# Editing a nanobody against a DUF402 protein

The target was a DUF402 domain-containing protein from Chloroflexota, possibly one domain of a longer chain.

Target sequence: MTARRWEPGDCITGRNIWGGRVFTAWPFLVVEDRGDLLAAVMPAGARWMRPTDLDGNDIRLPHGPWRLREDVWRGHGLVRVFIGGAAHSVLVFLGDGDVRRWYVNLEAPFRRTAIGLDTRDHHLDIVLTPDLRTATWKDEDELDDAVAFGSMTADEAATVRAEAARALHWIRRGDHPAIDGRWRMWRPPPHWRAPSLAPGWEVPPAPSRRETS

Starting nanobody (VHH): QVQLQESGGGLVQAGGSLRLSCTVSGRIYDDDIMGWFRQAAGKGREFVAAMFWDGRSTYHTDSVKGRFTISKDSAKNTMYLQMNSLKPEDTAVYYCAHRDYGGNRNSPSFYDNWGQGTQVTVSS

The predicted pose of the binder on its target:
Amino acid sequence: MTARRWEPGDCITGRNIWGGRVFTAWPFLVVEDRGDLLAAVMPAGARWMRPTDLDGNDIRLPHGPWRLREDVWRGHGLVRVFIGGAAHSVLVFLGDGDVRRWYVNLEAPFRRTAIGLDTRDHHLDIVLTPDLRTATWKDEDELDDAVAFGSMTADEAATVRAEAARALHWIRRGDHPAIDGRWRMWRPPPHWRAPSLAPGWEVPPAPSRRETS
Amino acid sequence: QVQLQESGGGLVQAGGSLRLSCTVSGRIYDDDIMGWFRQAAGKGREFVAAMFWDGRSTYHTDSVKGRFTISKDSAKNTMYLQMNSLKPEDTAVYYCAHRDYGGNRNSPSFYDNWGQGTQVTVSS
């Protein structure tokens, strides 16, 4: 019940929960936890879980039978910034001398858990160039497919699109807390070890009715 | 913003060879994925080959393994598909595709940017 605060360097597990099941799992190291803002990094080499169909093909929507597969994060690392009450997070793709891109992920507002945090993906993204001048909306067809499949109502999809527009406006105002110049050169401290998924990550909290479809 | 343009398609006899090129406008990072897909008339796009831009990992679908080779020239920002021992069933429009971080490589739904395609026709 009481939300746990984390310390820099703490290992936590993030999860994308769908239908009472873990659809994606990320091992993170906490960068900063201010209660209303949680920044966490998935460094290069981190082992994370992503969904495939039963034939091993990658999937983005949980239509039909699926299972989790372990993968290894490549690149310079990923900082993810969660903001209390916001129906989006910002993924900061770390680069060499700048961020590579800013990625607004539409999702349920994150919920703190004993092992880290849970969310639910809402199948819409906005990708911004490092200078923030160009924004590209992605995966609108996935959002439409989620409505057609019945995993999301039309009213929920409209709410997701409205949140995306609000998030972009917030960023362009210049005061979005995830859009922080520190990320352009930031690296995890060298003594931080690669995180791993917490024991028991496979068992999410009891599902809500919206999560059981 | 990444833009892709294929070239090198054409008509070739069975047993012949072609090399396709995919020229990339825009910045590609080492952990980005580039892929080749093909679409025969009346069918969906099927995975052919993929690579991480760091060059250390490549993947080929079973039906082309040993015959097709994916490669790149980083200086020219160009990906290639060398197609040897071509068969009539290789006839298709070939597309290059780009994904801006690792993970999914076999499914067309995971790629964000696509070229316009180049026709490859293999006569018997």
């Amino acid at each position: 019940m009481t939300a746990r605060r984390w310390e820099p360097g703490d290992c936590i597990t993030g999860r994308n929960i769908w239908g009472g099941r873990v659809f994606t799992a990320w091992p993170f190291l906490v960068v900063e936890d201010r209660g209303d803002l949680l920044a966490a990094v998935m460094p290069a080499g981190a082992r994370w879980m992503r969904p495939t169909d039963l034939d091993g093909n990658d999937i983005r929507l949980p239509h039909g039978p699926w299972r989790l597969r372990e993968d290894v994060w490549r690149g310079h690392g990923l900082v993810r910034v969660f903001i209390g009450g916001a129906a989006h997070s910002v993924l900061v793709f770390l680069g060499d001398g700048d961020v590579r891109r800013w990625y607004v992920n539409l999702e349920a507002p994150f919920r703190r858990t004993a092992i880290g945090l849970d969310t639910r993906d809402h199948h819409l993204d906005i990708v911004l160039t490092p200078d923030l001048r160009t924004a590209t909306w992605k995966d609108e067809d996935e959002l439409d497919d989620a409505v057609a499949f019945g995993s999301m109502t039309a009213d929920e999809a409209a709410t997701v699109r409205a949140e995306a527009a609000r998030a972009l406006h917030w960023i362009r105002r210049g005061d979005h807390p995830a859009i922080d110049g520190r990320w352009r050169m930031w690296r995890p401290p060298p003594h931080w070890r690669a995180p791993s998924l917490a024991p028991g990550w496979e068992v999410p909290p009891a599902p809500s009715r919206r999560e059981t479809s | 913003q990444v833009q892709l343009q294929e070239s090198g398609g054409g008509l070739v006899q069975a047993g012949g060879s072609l090399r396709l090129s995919c020229t990339v406008s825009g910045r590609i990072y080492d952990d980005d994925i580039m892929g080749w897909f093909r679409q025969a008339a009346g069918k969906g796009r099927e995975f052919v080959a993929a690579m991480f831009w760091d060059g250390r990992s490549t993947y080929h679908t079973d039906s082309v393994k040993g015959r097709f080779t994916i490669s790149k020239d980083s200086a020219k920002n160009t990906m290639y598909l060398q197609m040897n021992s071509l068969k009539p069933e290789d006839t298709a429009v070939y597309y290059c595709a780009h994904r801006d971080y690792g993970g999914n490589r076999n499914s067309p739904s995971f790629y964000d940017n696509w070229g316009q395609g180049t026709q490859v026709t293999v006569s018997s």

The target site lay mostly on strands, which supplied aromatic residues (W73, F93, Y103), basic residues (R50, R100, R101, K138) and acids (D58, D71). Loops added R60, R74 and D96, and a helical stretch added D141, E142 and D145.

All structures and outcomes here were computed predictions and may not reflect real binding. Numbering is sequential along each chain rather than by an antibody scheme. Every edit was made to the nanobody, and each round was compared with the template, the best design so far.

## Round 1: D32->W, N104->Q, D112->Q

Modeling suggested that these edits loosened binding. They removed acids from CDR1 and CDR3 and lengthened an amide. Neither the starting design nor the variant had a reliable pose, so contacts could not explain the loss.

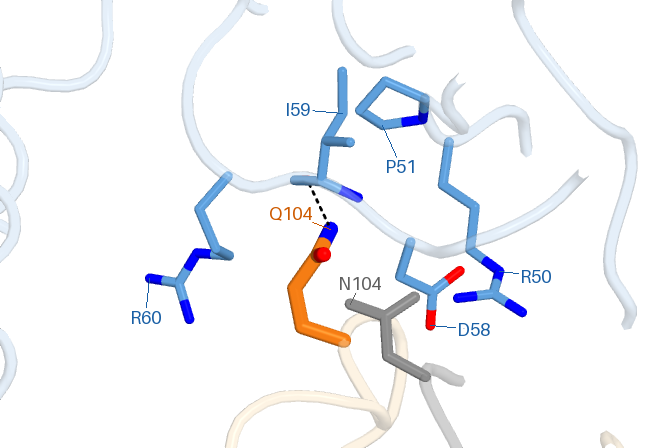
N104->Q near target R50, D58 and R60, with the old side chain gray, the new one orange and target residues blue. Only one of the repeated predictions is pictured each time, with dashes for its possible hydrogen bonds; the discussion ignores those that don't recur across predictions.

## Round 2: D31->W, D32->L, D54->S

Predicted binding moved downward. Two CDR1 acids became hydrophobic and a CDR2 acid became serine, with the nanobody's placement still uncertain.

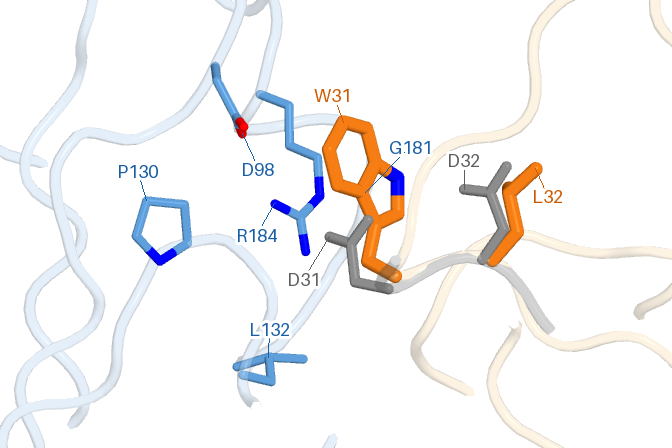
D31->W and D32->L near target D98, P130, L132 and R184, with the old binder laid onto the new pose.

## Round 3: Y29->D, R99->E

The computed binding outlook was negative. The pair added negative charge at the cost of a CDR1 ring and a CDR3 arginine, and no trustworthy interface emerged.

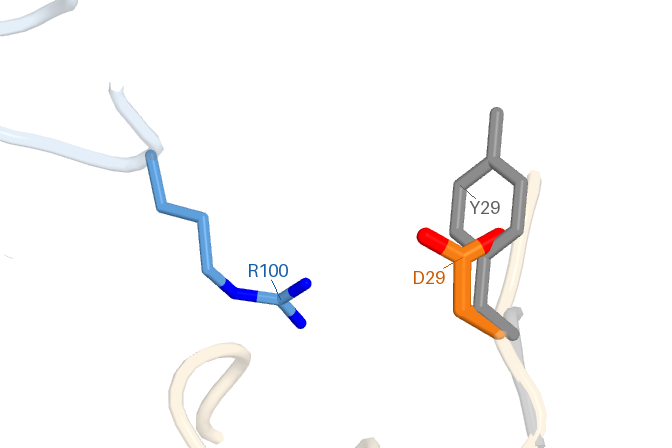
Y29->D near target R100, with the old binder laid onto the new pose.

## Round 4: D31->H

This edit was predicted to be unfavorable for binding. Made alone, it indicated that aspartate suited this CDR1 position better than a larger, mostly neutral ring, though there was no dependable pose to show why. The starting design remained the template.

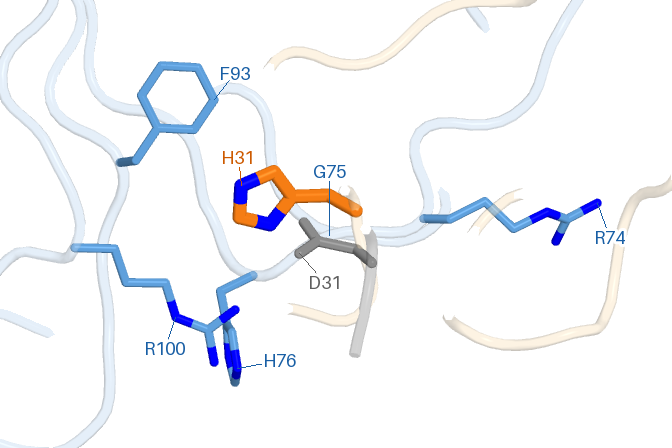
D31->H near target R74, G75, H76 and R100.

## Round 5: G102->Q, S107->T, S109->R

The modeled complex suggested that these CDR3 edits tightened binding, and they entered the template.

A well-defined pose now appeared. Binder Q102 lay against target W73 and R74 and hydrogen-bonded to the R74 backbone, using a reach that glycine lacks. Binder T107 grazed target D58. Binder R109 formed a salt bridge with target D141, although it also sat near the like-charged target R60. The glutamine and arginine plausibly anchored the loop, but no edit was tested separately.

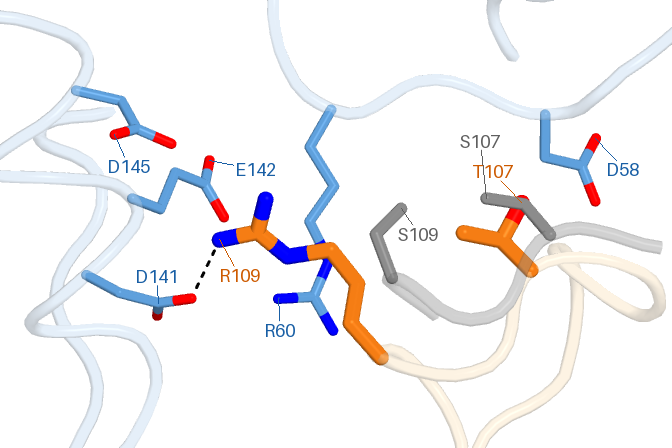
S109->R and S107->T near target D58, R60, D141 and D145.

## Round 6: D100->E

The expected direction for binding was downward. Binder D100 had rested against target R101 and formed a salt bridge with it, whereas E100 left the pose uncertain. Since the charge was unchanged, the extra methylene probably spoiled the fit.

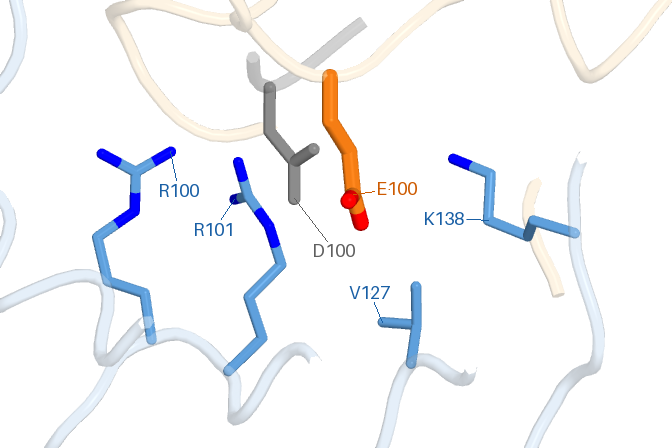
D100->E near target R100, R101 and K138.

## Round 7: S57->R, Y101->E, R109->K

The predicted binding outlook was strongly negative. In the template, binder S57 hydrogen-bonded to target R74, binder Y101 leaned on target F93, and binder R109 paired with target D141. The variant could not be placed reliably. Repulsion between arginines, an acid facing an aromatic surface, or lysine's shorter reach could each have contributed.

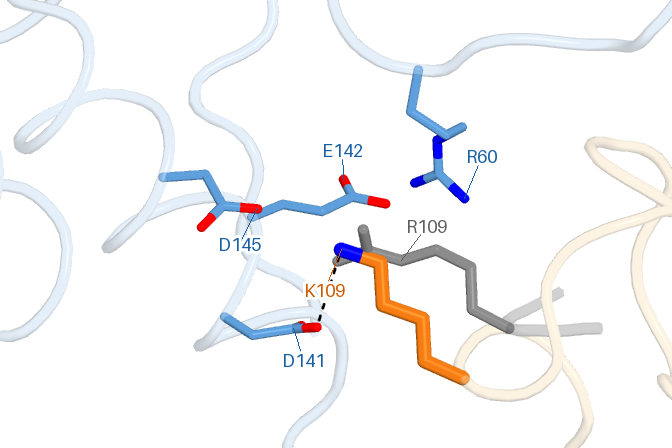
R109->K near target R60, D141, E142 and D145.

## Round 8: Y101->F, R105->L

These edits were computed to be unfavorable for binding. Binder R105 had formed a salt bridge with target D71 and a backbone hydrogen bond to target D58, despite lying near target R50. Leucine could not supply that charge, while phenylalanine kept the ring that had met target F93 but lacked the hydroxyl. The pose became unreliable, and either change might have been responsible.

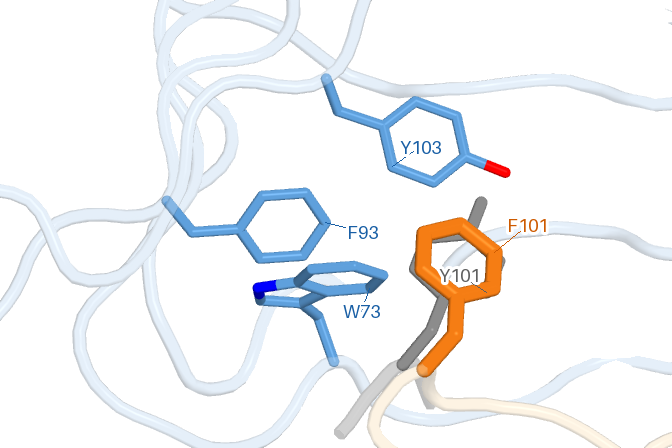
Y101->F near target W73, F93 and Y103.

## Round 9: D100->Y, R105->M, D112->F

Modeling suggested that these edits loosened binding greatly. Binder D100, R105 and D112 had formed salt bridges with target R101, D71 and K138, respectively. With all three uncharged, no convincing pose remained. Hydrophobic bulk was apparently a poor substitute for charge pairing.

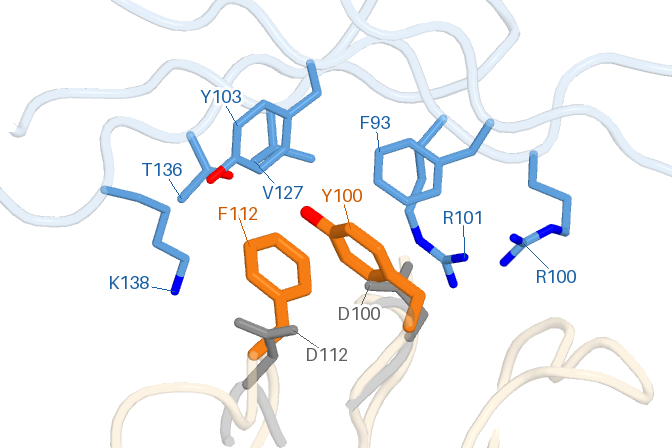
D100->Y and D112->F near target R100, R101, Y103 and K138.

## Round 10: Y101->H, G103->D

Predicted binding declined. Binder Y101 had packed against target F93, but the smaller, more polar histidine only brushed target F93 and Y103. Binder G103 had skimmed target D58, and its replacement rested against target R50. Weaker aromatic packing or the loss of glycine's flexibility may have outweighed that new contact. The round 5 design remained the template.

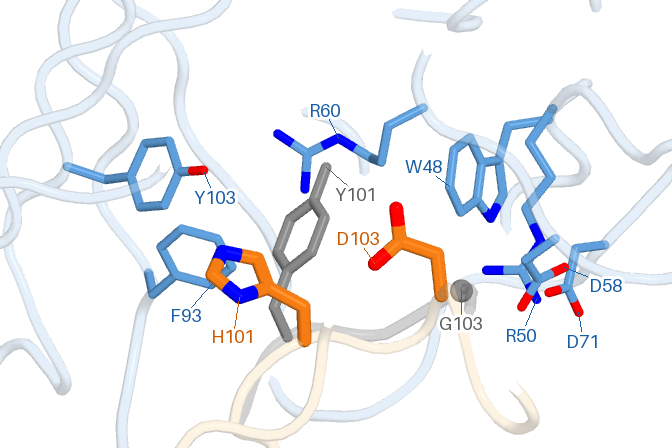
Y101->H and G103->D near target R50, D58, F93 and Y103.

## Round 11: D32->E, N104->S

The computed binding outlook was positive, and both edits were carried forward.

Binder D32 had formed a salt bridge with target R100, and the longer E32 reached both R100 and R101. Binder S104 kept the packing and backbone hydrogen bond that asparagine had made with target D58. The added bridge offered the likelier explanation, though serine's contribution was not isolated.

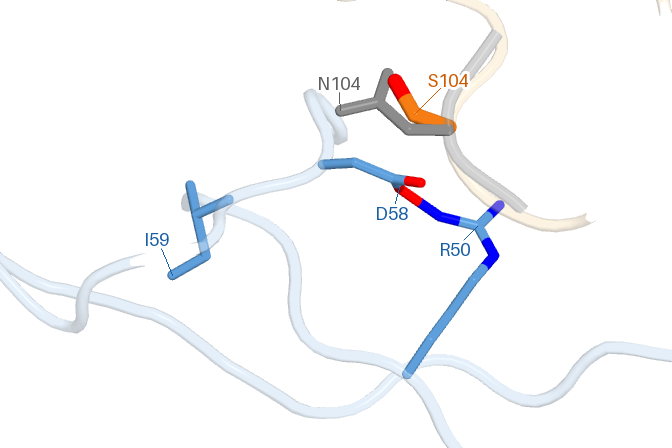
N104->S near target R50, D58 and I59.

## Round 12: E32->Q

This edit was expected to be unfavorable for binding. The bridges to target R100 and R101 gave way to a glancing contact with R100. Elsewhere, binder R27 lost its salt bridge with target D96, and binder D100 lost its backbone hydrogen bond to target R101. Because glutamine is about the size of glutamate, charge appeared to matter here, perhaps also steadying neighboring contacts.

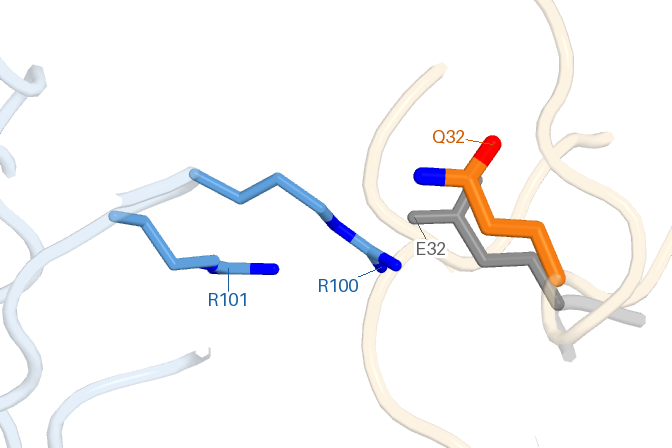
E32->Q near target R100 and R101.

## Round 13: D31->F

The model suggested that this edit loosened binding sharply. Binder D31 had nestled against target R74 and G75 while forming a salt bridge with target R100. Phenylalanine left the pose unresolved. Together with the earlier histidine result, this suggested a need for a small acid between the target's arginines.

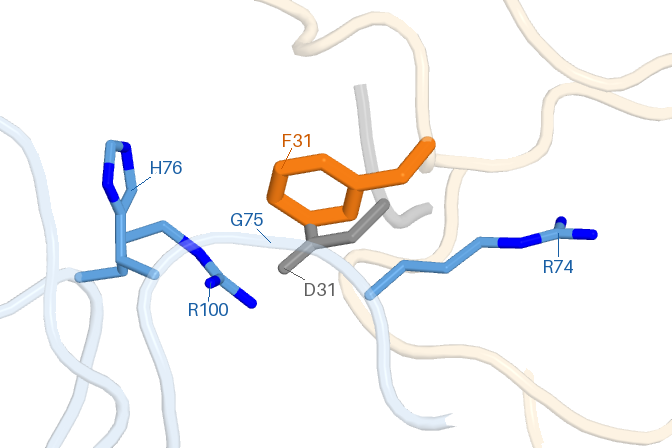
D31->F near target R74, G75, H76 and R100.

## Round 14: F52->Y

Predicted binding moved upward, and Y52 joined the template. Both rings lay against target R74, a common arrangement for an aromatic side chain and an arginine. The gains appeared in CDR3, where binder N106 made a backbone hydrogen bond to target D58 and binder T107 packed against that same residue. The hydroxyl may have subtly adjusted the fit, but its local contacts did not explain the improvement.

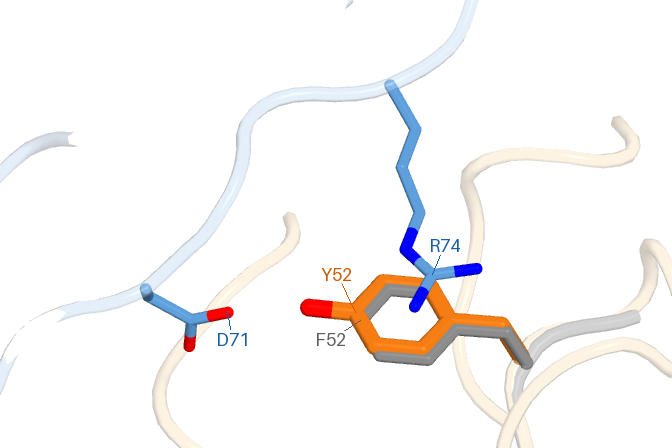
F52->Y near target D71 and R74.

## Round 15: D31->Q, Y52->D

The modeled binding outlook was strongly negative. The edits removed the acid that had paired with target R100 and the ring that had rested on target R74, and the nanobody no longer had a settled placement. Both losses plausibly hurt, but their shares could not be separated.

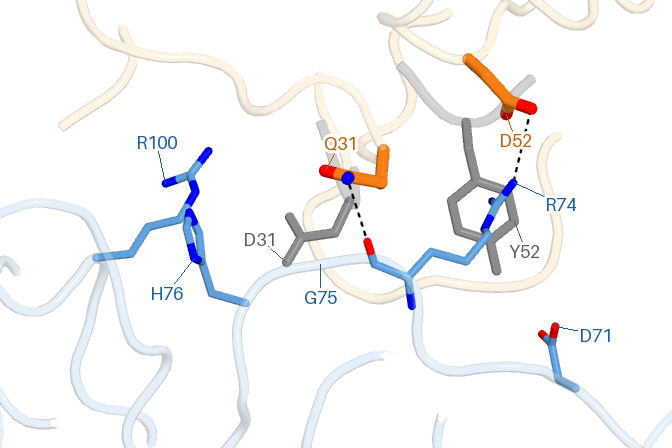
D31->Q and Y52->D near target D71, R74, G75 and R100.

## Round 16: Y52->F, D100->E, Q102->G

These edits were predicted to be highly unfavorable for binding. Binder F52 still met target R74. Binder E100 kept the packing and salt bridge with target R101, but lost the backbone hydrogen bond to it and the bridge to target K138. Binder G102 gave up glutamine's contacts with target W73 and R74 and merely grazed target R60.

The pose shifted, and binder R105 lost its links to target D58 and D71. Binder R99 no longer sat near the like-charged target R60, but any relief was apparently too small to compensate. Earlier single edits had favored Y52 and D100, so the decline could not be assigned to glycine alone.

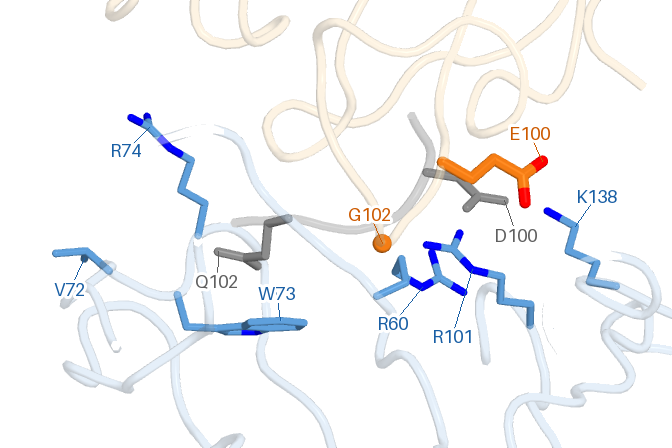
D100->E and Q102->G near target R60, W73, R74, R101 and K138.

## The resulting design

The round 14 design was the best overall, with a confidently modeled interface and far better predicted binding than the start. It carried D32->E, F52->Y, G102->Q, N104->S, S107->T and S109->R.

Final sequence: QVQLQESGGGLVQAGGSLRLSCTVSGRIYDDEIMGWFRQAAGKGREFVAAMYWDGRSTYHTDSVKGRFTISKDSAKNTMYLQMNSLKPEDTAVYYCAHRDYQGSRNTPRFYDNWGQGTQVTVSS

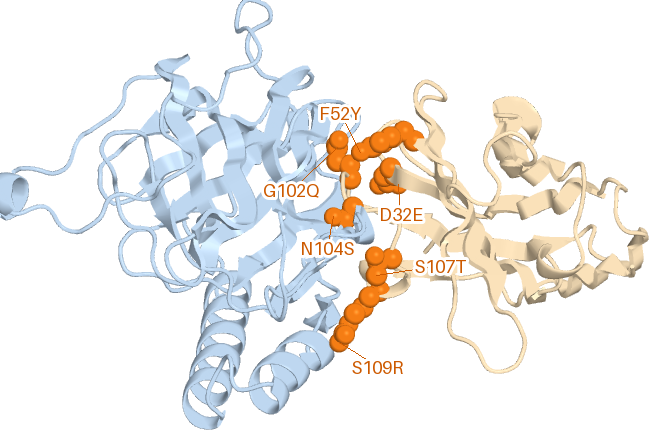
The whole final complex, with the target pale blue, the binder pale orange and side chains that differ from the start as orange spheres.

## What the predictions favored

The predictions favored acids of the appropriate length facing target R100, R101 and K138: aspartate at binder positions 31, 100 and 112, and glutamate at 32. Binder arginines complemented the target's acids, with R27 meeting D96, R105 meeting D71, and R109 meeting D141 and D145. The arginines and D112 were never edited alone, so their individual importance was less certain.

Aromatic and polar side chains completed the interface. Binder Y101 rested on target W73, L91, F93 and Y103. Binder Y52, D54, S57 and Q102 surrounded target R74, with tyrosine preferred over phenylalanine at 52. Binder residues 104 to 107 gathered around target D58 through packing and hydrogen bonds, while binder F110 covered target D58, I59 and R60.

The predictions argued most directly against placing a bulky ring at binder position 31, neutralizing 32 or lengthening the acid at 100. Combined edits also cautioned against replacing Y101 or trading the CDR3 salt bridges for hydrophobic side chains.